The nanobody covered a mixed surface on an ASCH domain-containing protein: a stretch of loops rich in aromatic and aliphatic side chains, with exposed backbone and scattered acidic residues, and the face of a helix beside it. Predicted interface scores stood behind every statement about binding here, so the structures and outcomes were all computed and none was measured.

Target sequence: MFNDKFLLTKAVLDGTKIMTRRLLKEGTPLGNWEETAKCLPYKVGDIVAIAQPYKDIIECMAEYSDIIINVDGSINREYKAGWTNKMFVKAYLLPHHIRITDVRIERLQDITEEDCLKEGVWQSCYDKYLFYVSKNIGYASDVAFLSAREAFWYLIDKICGKGTLERNPWVEVYTFTRVD

Starting nanobody: QVQLVESGGGSVQAGGSLRLSCAASGRTSDINLVAWFRQAPGKERENVAVINWKYGSTYYAESVKGRFTISRDNAKNTVYLQMNSLKPEDTAVYYCAASRPYVIGLGKPEAYDYWGQGTQVTVSS

Structure prediction before any mutation:
């Protein structure tokens, strides 16, 4: 599931983000692709739900609204955690999906300027020398950068914790397309 | 607030070199981009070079590429502009400027929140 912090979920939904990186689990075998791929959570062809909180998708869930919202207008206890927090949403209720089209392993620092754009880093249409964390300008995505890689590095430190870039860990790289 | 103080200006013959300094003080953690601008008599203020305060990436105006180098000394909270192969058309008042994180135009003076007083650079033929 994709993190809505810095508007990343919106970037997936609007098609500006078609690639993502996740830290490779420690102890994952390397040097043989077949063995490495067995340890990864997704493979080419997989359909993956885009994480969204219930409050953002309730209109897509008309047949479930009676279950999620009590007669008195309060949120059903079973769904309350997922109302504002997408990490607690039941995956089968999510309306939007992506298909994994490519999977690979890279070092974090080997990301290219081009791949940063595919990750959702936005090159300004007003000034081609400025880059932002995402096209969907918001509180944390307003920081301007002079390269797409700098914007991506800022994002990684925010999401994965300070010092992550300097360690230069291995990452799982997924490329995908919107399917609904 | 951020305060910026330029130094290092002066007179030099064409082909010569100068190094400008911009010392930052105050809430320097708020700085995102630091730029040098210049203004020649009768002309509008124009961007010369920009550096990202944290990551050190740079941008140069076409008229100064290969001749000027912008750099930062993190320990001294100071940005430098090394100007080599100076030409009479480089004669101007040079300003240091700093932006907070929100910037919409790299070369636009309006994008910069903090300005120094300026330092004169004069290049004679």
């Amino acid at each position: 599931m994709f993190n809505d912090k810095f508007l990343l979920t919106k970037a997936v939904l609007d098609g500006t983000k078609i690639m993502t990186r996740r830290l490779l689990k420690e102890g994952t075998p390397l040097g043989n692709w077949e063995e490495t791929a067995k340890c990864l959570p997704y493979k080419v062809g997989d359909i993956v739900a885009i994480a969204q909180p219930y409050k953002d998708i309730i209109e897509c869930m008309a047949e479930y609204s009676d279950i999620i919202i009590n007669v008195d207008g309060s949120i059903n206890r079973e769904y309350k955690a997922g109302w504002t927090n997408k990490m607690f949403v039941k995956a089968y209720l999510l309306p939007h999906h992506i298909r994994i089209t490519d999977v690979r392993i890279e070092r974090l620092q080997d990301i290219t300027e081009e791949d940063c754009l595919k990750e959702g880093v936005w090159q300004s249409c007003y000034d081609k020398y400025l880059f932002y964390v995402s096209k969907n300008i918001g509180y944390a995505s307003d920081v301007a950068f002079l390269s797409a890689r700098e914007a991506f590095w800022y994002l990684i430190d925010k999401i994965c914790g300070k010092g992550t870039l300097e360690r230069n860990p291995w990452v799982e790289v997924y490329t995908f397309t919107r399917v609904d | 607030q951020v305060q910026l103080v330029e130094s290092g200006g002066g007179s030099v013959q064409a082909g010569g070199s100068l190094r400008l300094s911009c010392a930052a003080s105050g809430r320097t953690s708020d700085i995102n981009l630091v730029a040098w601008f210049r203004q020649a008599p009768g002309k509008e203020r124009e961007n010369v070079a920009v550096i990202n305060w944290k990551y050190g990436s740079t941008y140069y105006a076409e008229s100064v590429k290969g001749r000027f180098t912008i750099s930062r000394d993190n320990a001294k909270n100071t940005v430098y502009l090394q100007m080599n192969s100076l030409k009479p058309e480089d004669t101007a008042v040079y300003y240091c400027a700093a932006s907070r994180p929100y910037v919409i135009g790299l070369g636009k003076p309006e994008a910069y929140d903090y300005w120094g007083q300026g330092t004169q650079v004069t290049v004679s033929s």

Residues are numbered sequentially along each chain, without an antibody numbering scheme. In the starting model, CDR1 lay against the target's loops, with N32 hydrogen bonding to the backbone of A144 and L33 resting on L146. In CDR2, V50 also met L146 and Y59 met Y129, while N52, Y55 and S57 gathered around the target's helical E150. Y55 touched F145 too, and S57 hydrogen bonded to E150. From CDR3, P101 sat on target V143, V103 made a backbone hydrogen bond to Y132, and L106 made one to D127 while lying against Y129 and L130. Each mutant was built on the best design so far, the baseline, and compared with it. Mutations always refer to the nanobody.

The first mutant, K54Y+Y55W+Y102F, ranked better than the start. In CDR2, W55 kept the tyrosine's contacts with target F145 and E150 and added Y154, plausibly because the larger indole spanned more of the helix face. In CDR3, Y102 had only grazed the target's D142, whereas F102 settled on I137, a suitable partner for a nonpolar ring. Neither lysine nor tyrosine at 54 held a steady contact. Nearby, N32 packed against target A144, N52 bonded to its backbone, and V103 met L130. No single mutation could take the credit, and all three entered the baseline.

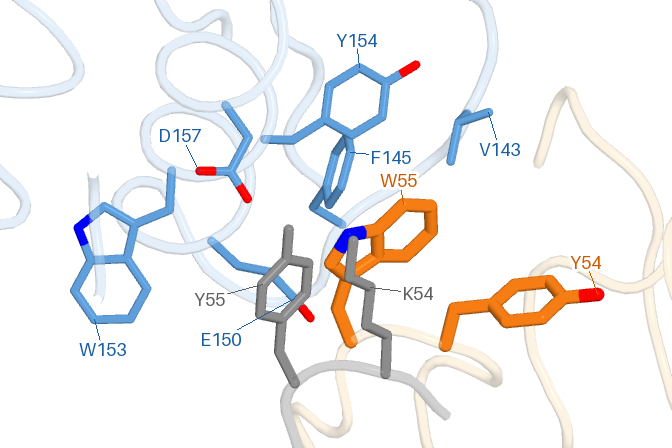
Y55W and K54Y near target F145, E150 and Y154, with old side chains in gray, new ones in orange and target residues in blue. Each close-up shows one of several predicted models, with close polar atoms joined by dashes; the discussion ignores those that don't recur across predictions.

N32D+S57G ranked far worse and could not be placed on the target with confidence. N32 had hydrogen bonded to the backbone of target A144, and S57 to E150. Aspartate lacks the amide that lets asparagine donate a hydrogen bond, and it would bring a negative charge near the target's D142. Glycine has no hydroxyl to offer E150. Either change might have been enough.

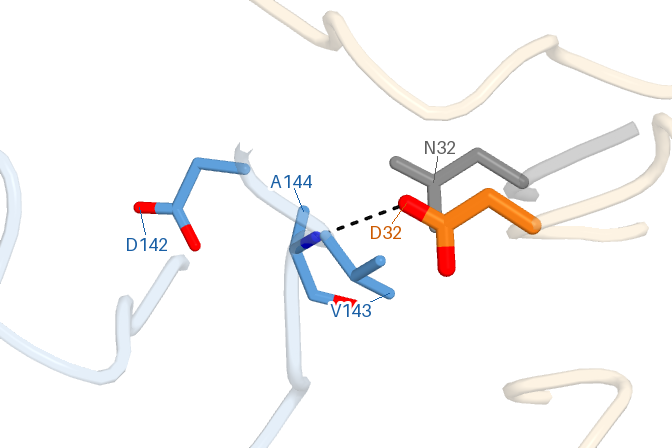
N32D beside target D142, V143 and A144.

L33G+S57R also ranked far worse, with no reliable model of the complex. Glycine removed the CDR1 side chain that had rested on target L146. Arginine might seem a natural partner for the target's E150, but it is much longer than the serine that bonded there and may not have fitted.

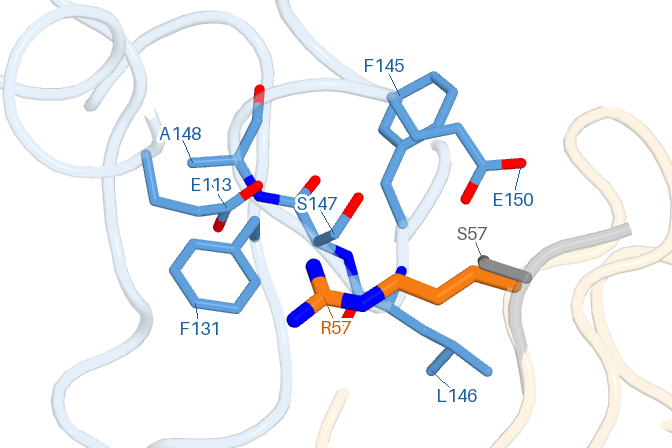
S57R, laid onto the baseline pose, near target L146, S147 and E150.

With W55F+S57R+V103E, the design ranked far worse and its placement was again uncertain. Besides replacing the serine, it shrank the ring lying on target F145, E150 and Y154. It also put a carboxylate where V103 had packed against the target's L130 and A144, nonpolar neighbours unlikely to compensate for burying a charge.

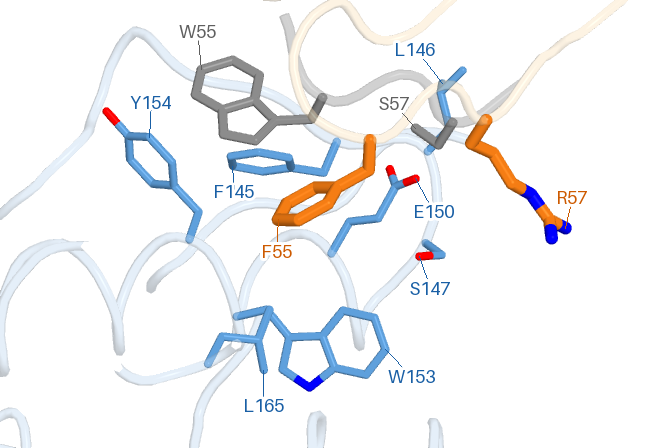
W55F and S57R near target F145, E150 and Y154.

I51L+I104S ranked better, and both mutations were carried forward. The mutated residues themselves explained little. I51 had only brushed target L146 and L51 made no steady contact, while S104 traded the isoleucine's packing on Y126 for glancing contacts with Y126, D127 and L130.

The gains appeared around them. N52 now packed on target L146 as L33 drew away from it, and Y54 lay against Y154 and hydrogen bonded to D157. In this new baseline, W55 also reached the target's W153, D157 and L165 and bonded to the backbone of E150, while F102 touched Y126 and Y132 as well as I137. The likeliest reading was that the loops had reseated, bringing CDR2 more fully onto the helix.

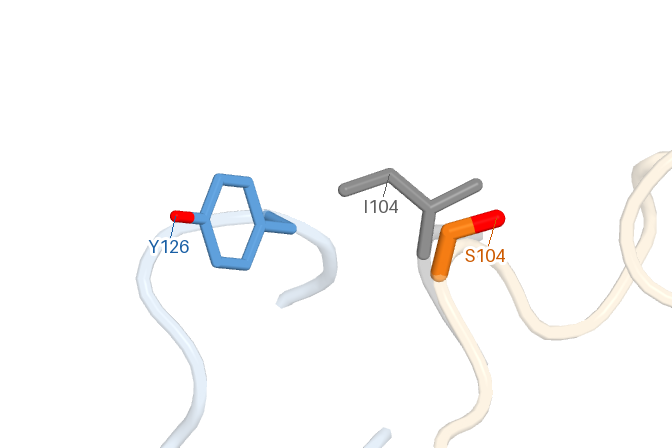
I104S beside target Y126.

W55Y+P101G+L106P ranked far worse, leaving no dependable pose. Tyrosine would probably cover less of the helix than tryptophan had. Glycine removed the rigid ring that sat on target D142 and V143. Proline at 106 has no backbone NH and restricts the chain, so it could have disturbed both the bond to the target's D127 and the packing on Y129 and L130.

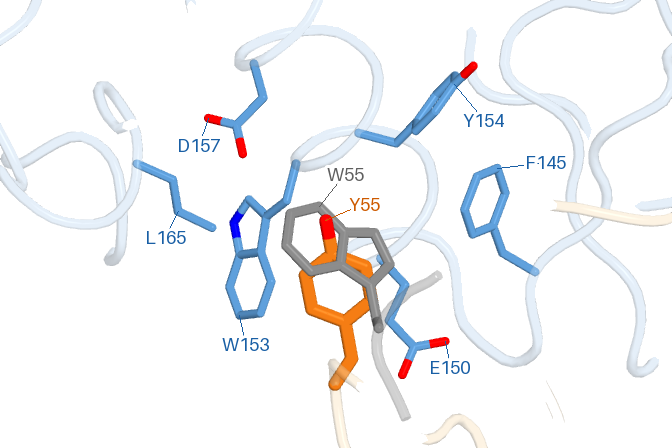
W55Y among target F145, E150, W153, Y154, D157 and L165.

The mutant N52K+Y54L+L106I ranked far worse, and no convincing complex emerged. N52 had used its short amide to bond to the backbone of target A144 while touching L146, an arrangement a long lysine would struggle to copy. Leucine at 54 could not hydrogen bond to the target's D157. Isoleucine at 106 kept the nonpolar character suited to Y129 and L130, but branched closer to the backbone.

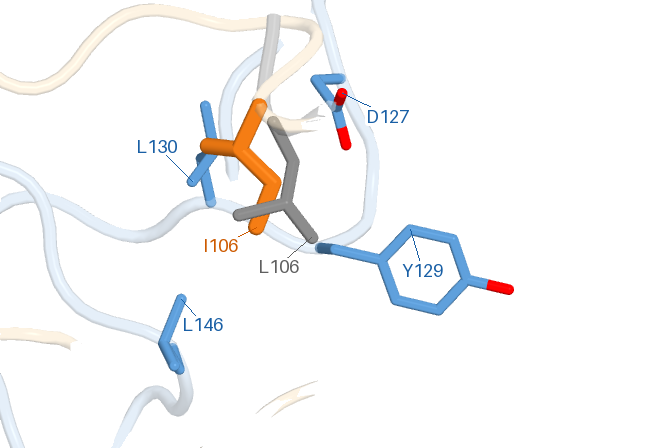
L106I, laid onto the baseline pose, near target D127, Y129 and L130.

Y54I+S57Y+L106N likewise ranked far worse, without a trustworthy pose. Position 54 lost the ring and hydroxyl that had engaged target Y154 and D157, and a bulky ring replaced the small serine at E150. Asparagine at 106 is close to leucine in size, but its polar amide was presumably a poor match for the target's Y129 and L130.

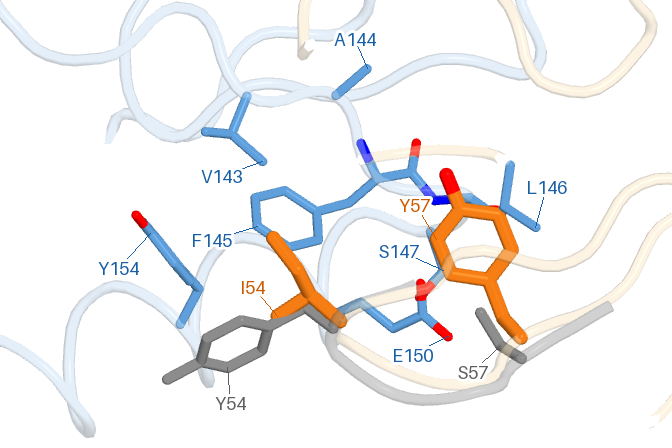
S57Y and Y54I, laid onto the baseline pose, near target F145, E150 and Y154.

Y54K+W55F ranked far worse, although it kept a pose that could be examined. K54 only skimmed target D142, and the tyrosine's contacts with Y154 and D157 were gone. F55 still lay on F145, E150 and Y154 and picked up V143, but it no longer reached W153, D157 or L165. It also lost the bond to the E150 backbone, consistent with phenylalanine having no ring NH. Over in CDR3, F102 came away from the target's Y126 and Y132. Together, the two CDR2 aromatics seemed to help seat more than their own loop.

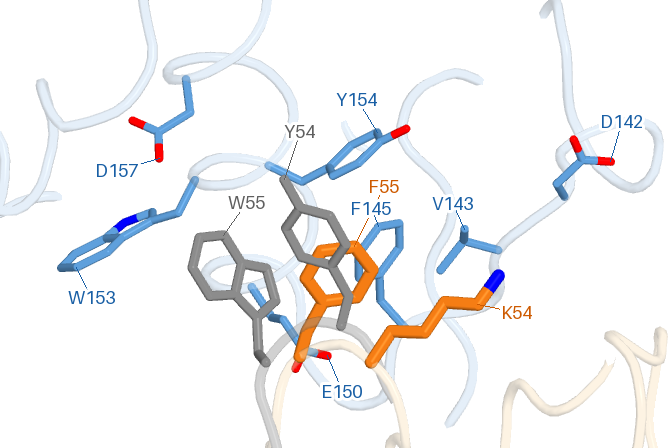
W55F and Y54K near target D142, F145, E150, Y154 and D157.

For S57Y+S104W+L106I, the ranking was far worse and the binding mode unresolved. Tryptophan added considerable bulk where S104 had only lightly touched target Y126, D127 and L130, and it may have crowded CDR3. The other mutations again altered the serine bonded to E150 and the leucine on Y129 and L130, so the cause could not be assigned.

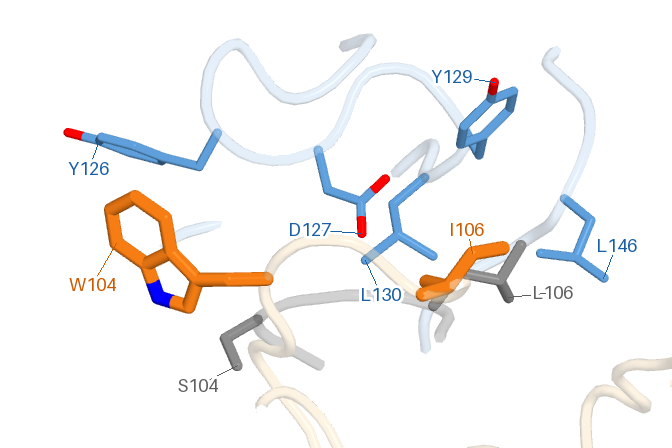
L106I and S104W near target Y126, D127, Y129 and L130.

W55D+P101K+L106H ranked far worse and found no well-defined position on the target. Aspartate replaced the broad indole with a small negative group close to the target's E150 and D157, probably costing packing and adding repulsion. Lysine at 101 might in principle have paired with D142, but it gave up proline's compact fit on V143. Histidine made position 106 more polar against Y129 and L130.

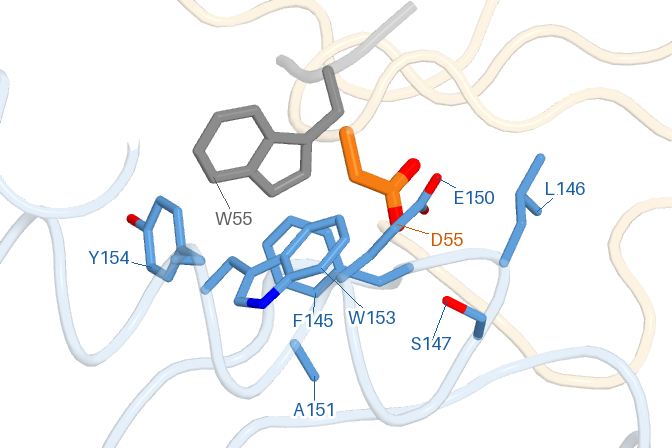
W55D, laid onto the baseline pose, near target F145, E150, W153 and Y154.

P101G+G105H+L106P, confined to CDR3, ranked far worse and gave no reliable pose. G105 had scarcely touched target D127 and L130, but glycine can permit a turn that other residues resist. Replacing it, while removing one proline from the target's D142 and V143 and adding another at the D127 hydrogen bond, probably reshaped the loop.

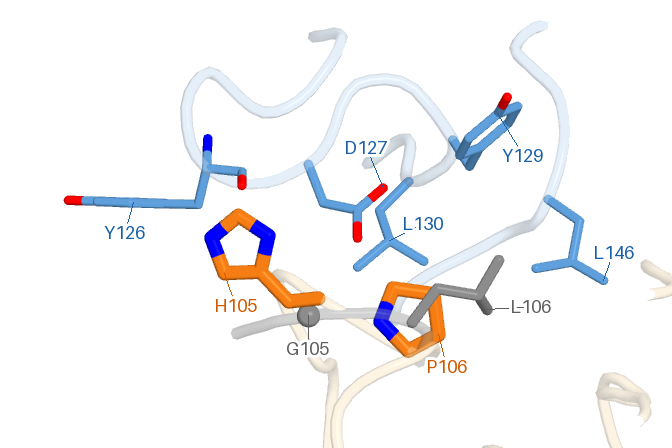
L106P and G105H, laid onto the baseline pose, near target D127, Y129 and L130.

N32D+Y54L ranked far worse, with the complex too uncertain to interpret. In the baseline, N32 had nestled against target V143 and A144 and bonded to the A144 backbone, while Y54 had met Y154 and D157. Each mutation put a hydrogen bond at risk, and each had already appeared, with other partners, in a mutant that ranked far worse.

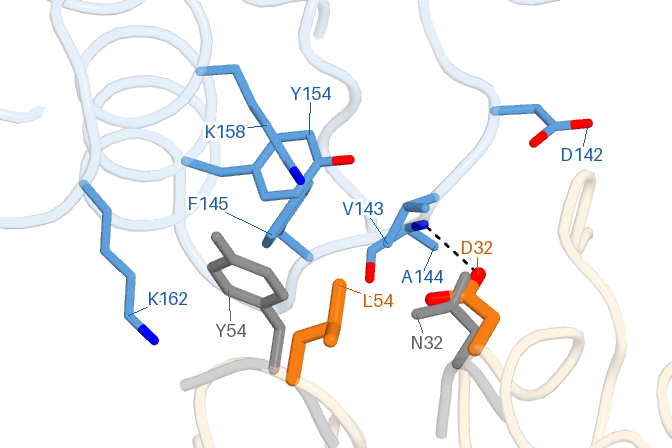
N32D and Y54L near target D142, V143, A144 and Y154.

N32T+L33H+Y59N also ranked far worse and lacked a credible pose. Threonine is neutral but shorter than asparagine, and it may not have reached the backbone of target A144. L33 made only faint contacts with L130, A144 and L146, though that nonpolar setting may have disfavoured histidine. Asparagine at 59 removed the ring that had lain on the target's Y129.

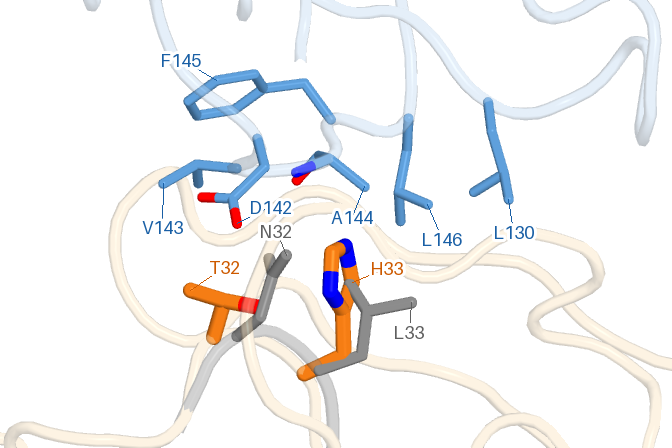
N32T and L33H, laid onto the baseline pose, near target L130, A144 and L146.

L51I+P101G ranked worse, by a more modest margin, and retained a pose. Where proline had packed on target D142 and V143, G101 only brushed D142 and A144, and the restored I51 again grazed L146. L33 regained the target's L146, S57 added a backbone bond to E150, and F102 formed a backbone-to-backbone bond with D142. However, N52 left L146, and Y54 lost both Y154 and D157.

Those losses reversed the gains seen with I51L+I104S, suggesting that L51 helped position CDR2 without touching the target, although P101G clouded the comparison. The surviving pose also hinted that P101G alone had not caused the earlier collapses.

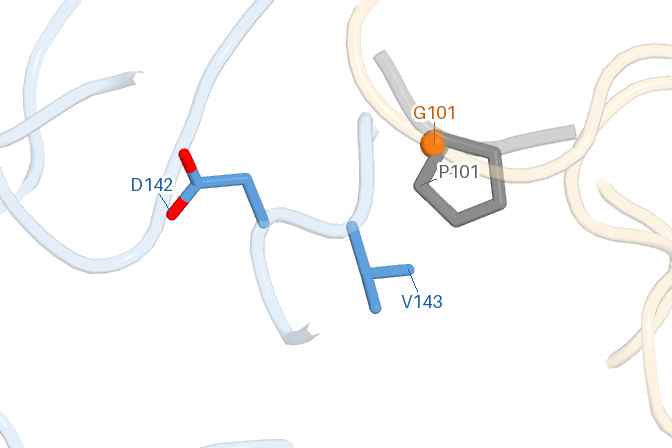
P101G beside target D142 and V143.

L33V+Y59D+L106S ranked far worse and could not be confidently positioned. Valine shortened a side chain that was already only loosely in contact. The other mutations stripped nonpolar cover from the target's Y129 on two fronts, replacing Y59 with a charged group and L106, which also lay on L130, with a small polar one.

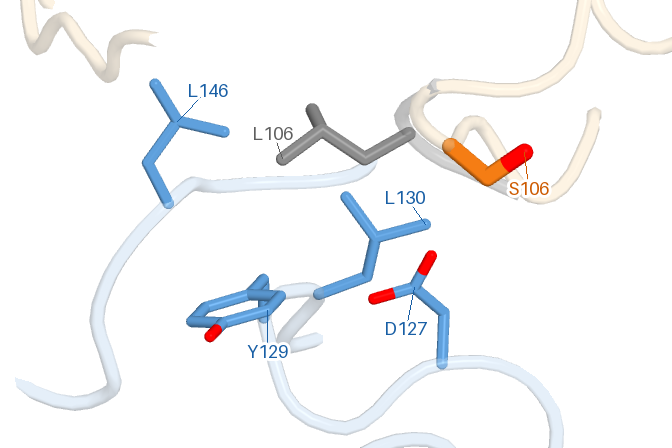
L106S, laid onto the baseline pose, near target D127, Y129 and L130.

The best design overall therefore carried I51L+K54Y+Y55W+Y102F+I104S. It ranked far better than the start in predicted binding, with a moderately confident interface.

Final nanobody: QVQLVESGGGSVQAGGSLRLSCAASGRTSDINLVAWFRQAPGKERENVAVLNWYWGSTYYAESVKGRFTISRDNAKNTVYLQMNSLKPEDTAVYYCAASRPFVSGLGKPEAYDYWGQGTQVTVSS

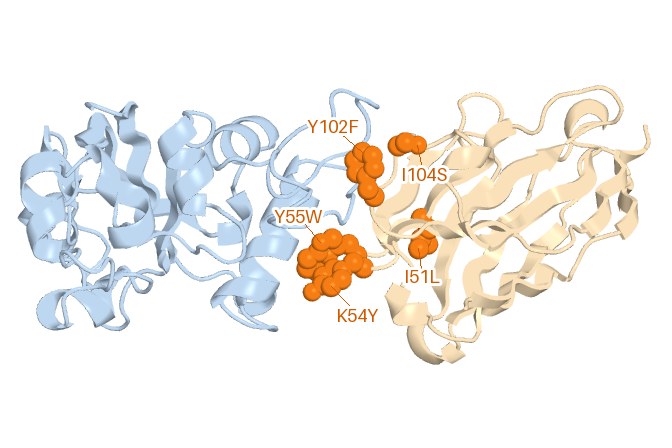
The whole final complex, with the target in pale blue, the nanobody in pale orange and side chains that differ from the start as orange spheres.

Because every mutant combined mutations, the preferences at individual positions remained inferences. On the target's helix, the predictions favoured large aromatics able to donate hydrogen bonds: W55 spread from F145 across E150, W153, Y154, D157 and L165, and Y54 met Y154 and D157. They favoured small, neutral polar residues alongside, with N32 and N52 bonding to the backbone of target A144 and S57 to E150. On the target's loops they favoured nonpolar or aromatic cover: Y59 and L106 on Y129, V103 and L106 on L130, P101 on V143, and F102 on Y126, Y132 and I137, with the CDR3 backbone free to bond to Y132 and D127. L51 and S104 were favoured as a pair, apparently for how they seated the loops.

The changes to avoid, on these predictions, were smaller side chains at 54 and 55, any replacement tried for N32, S57 or L106, acidic groups near the target's own acids, and polar or charged residues on its nonpolar patches. Shuffling glycine and proline in CDR3 also fared poorly, and adding lysine or arginine never improved a mutant despite the acidic residues on this surface.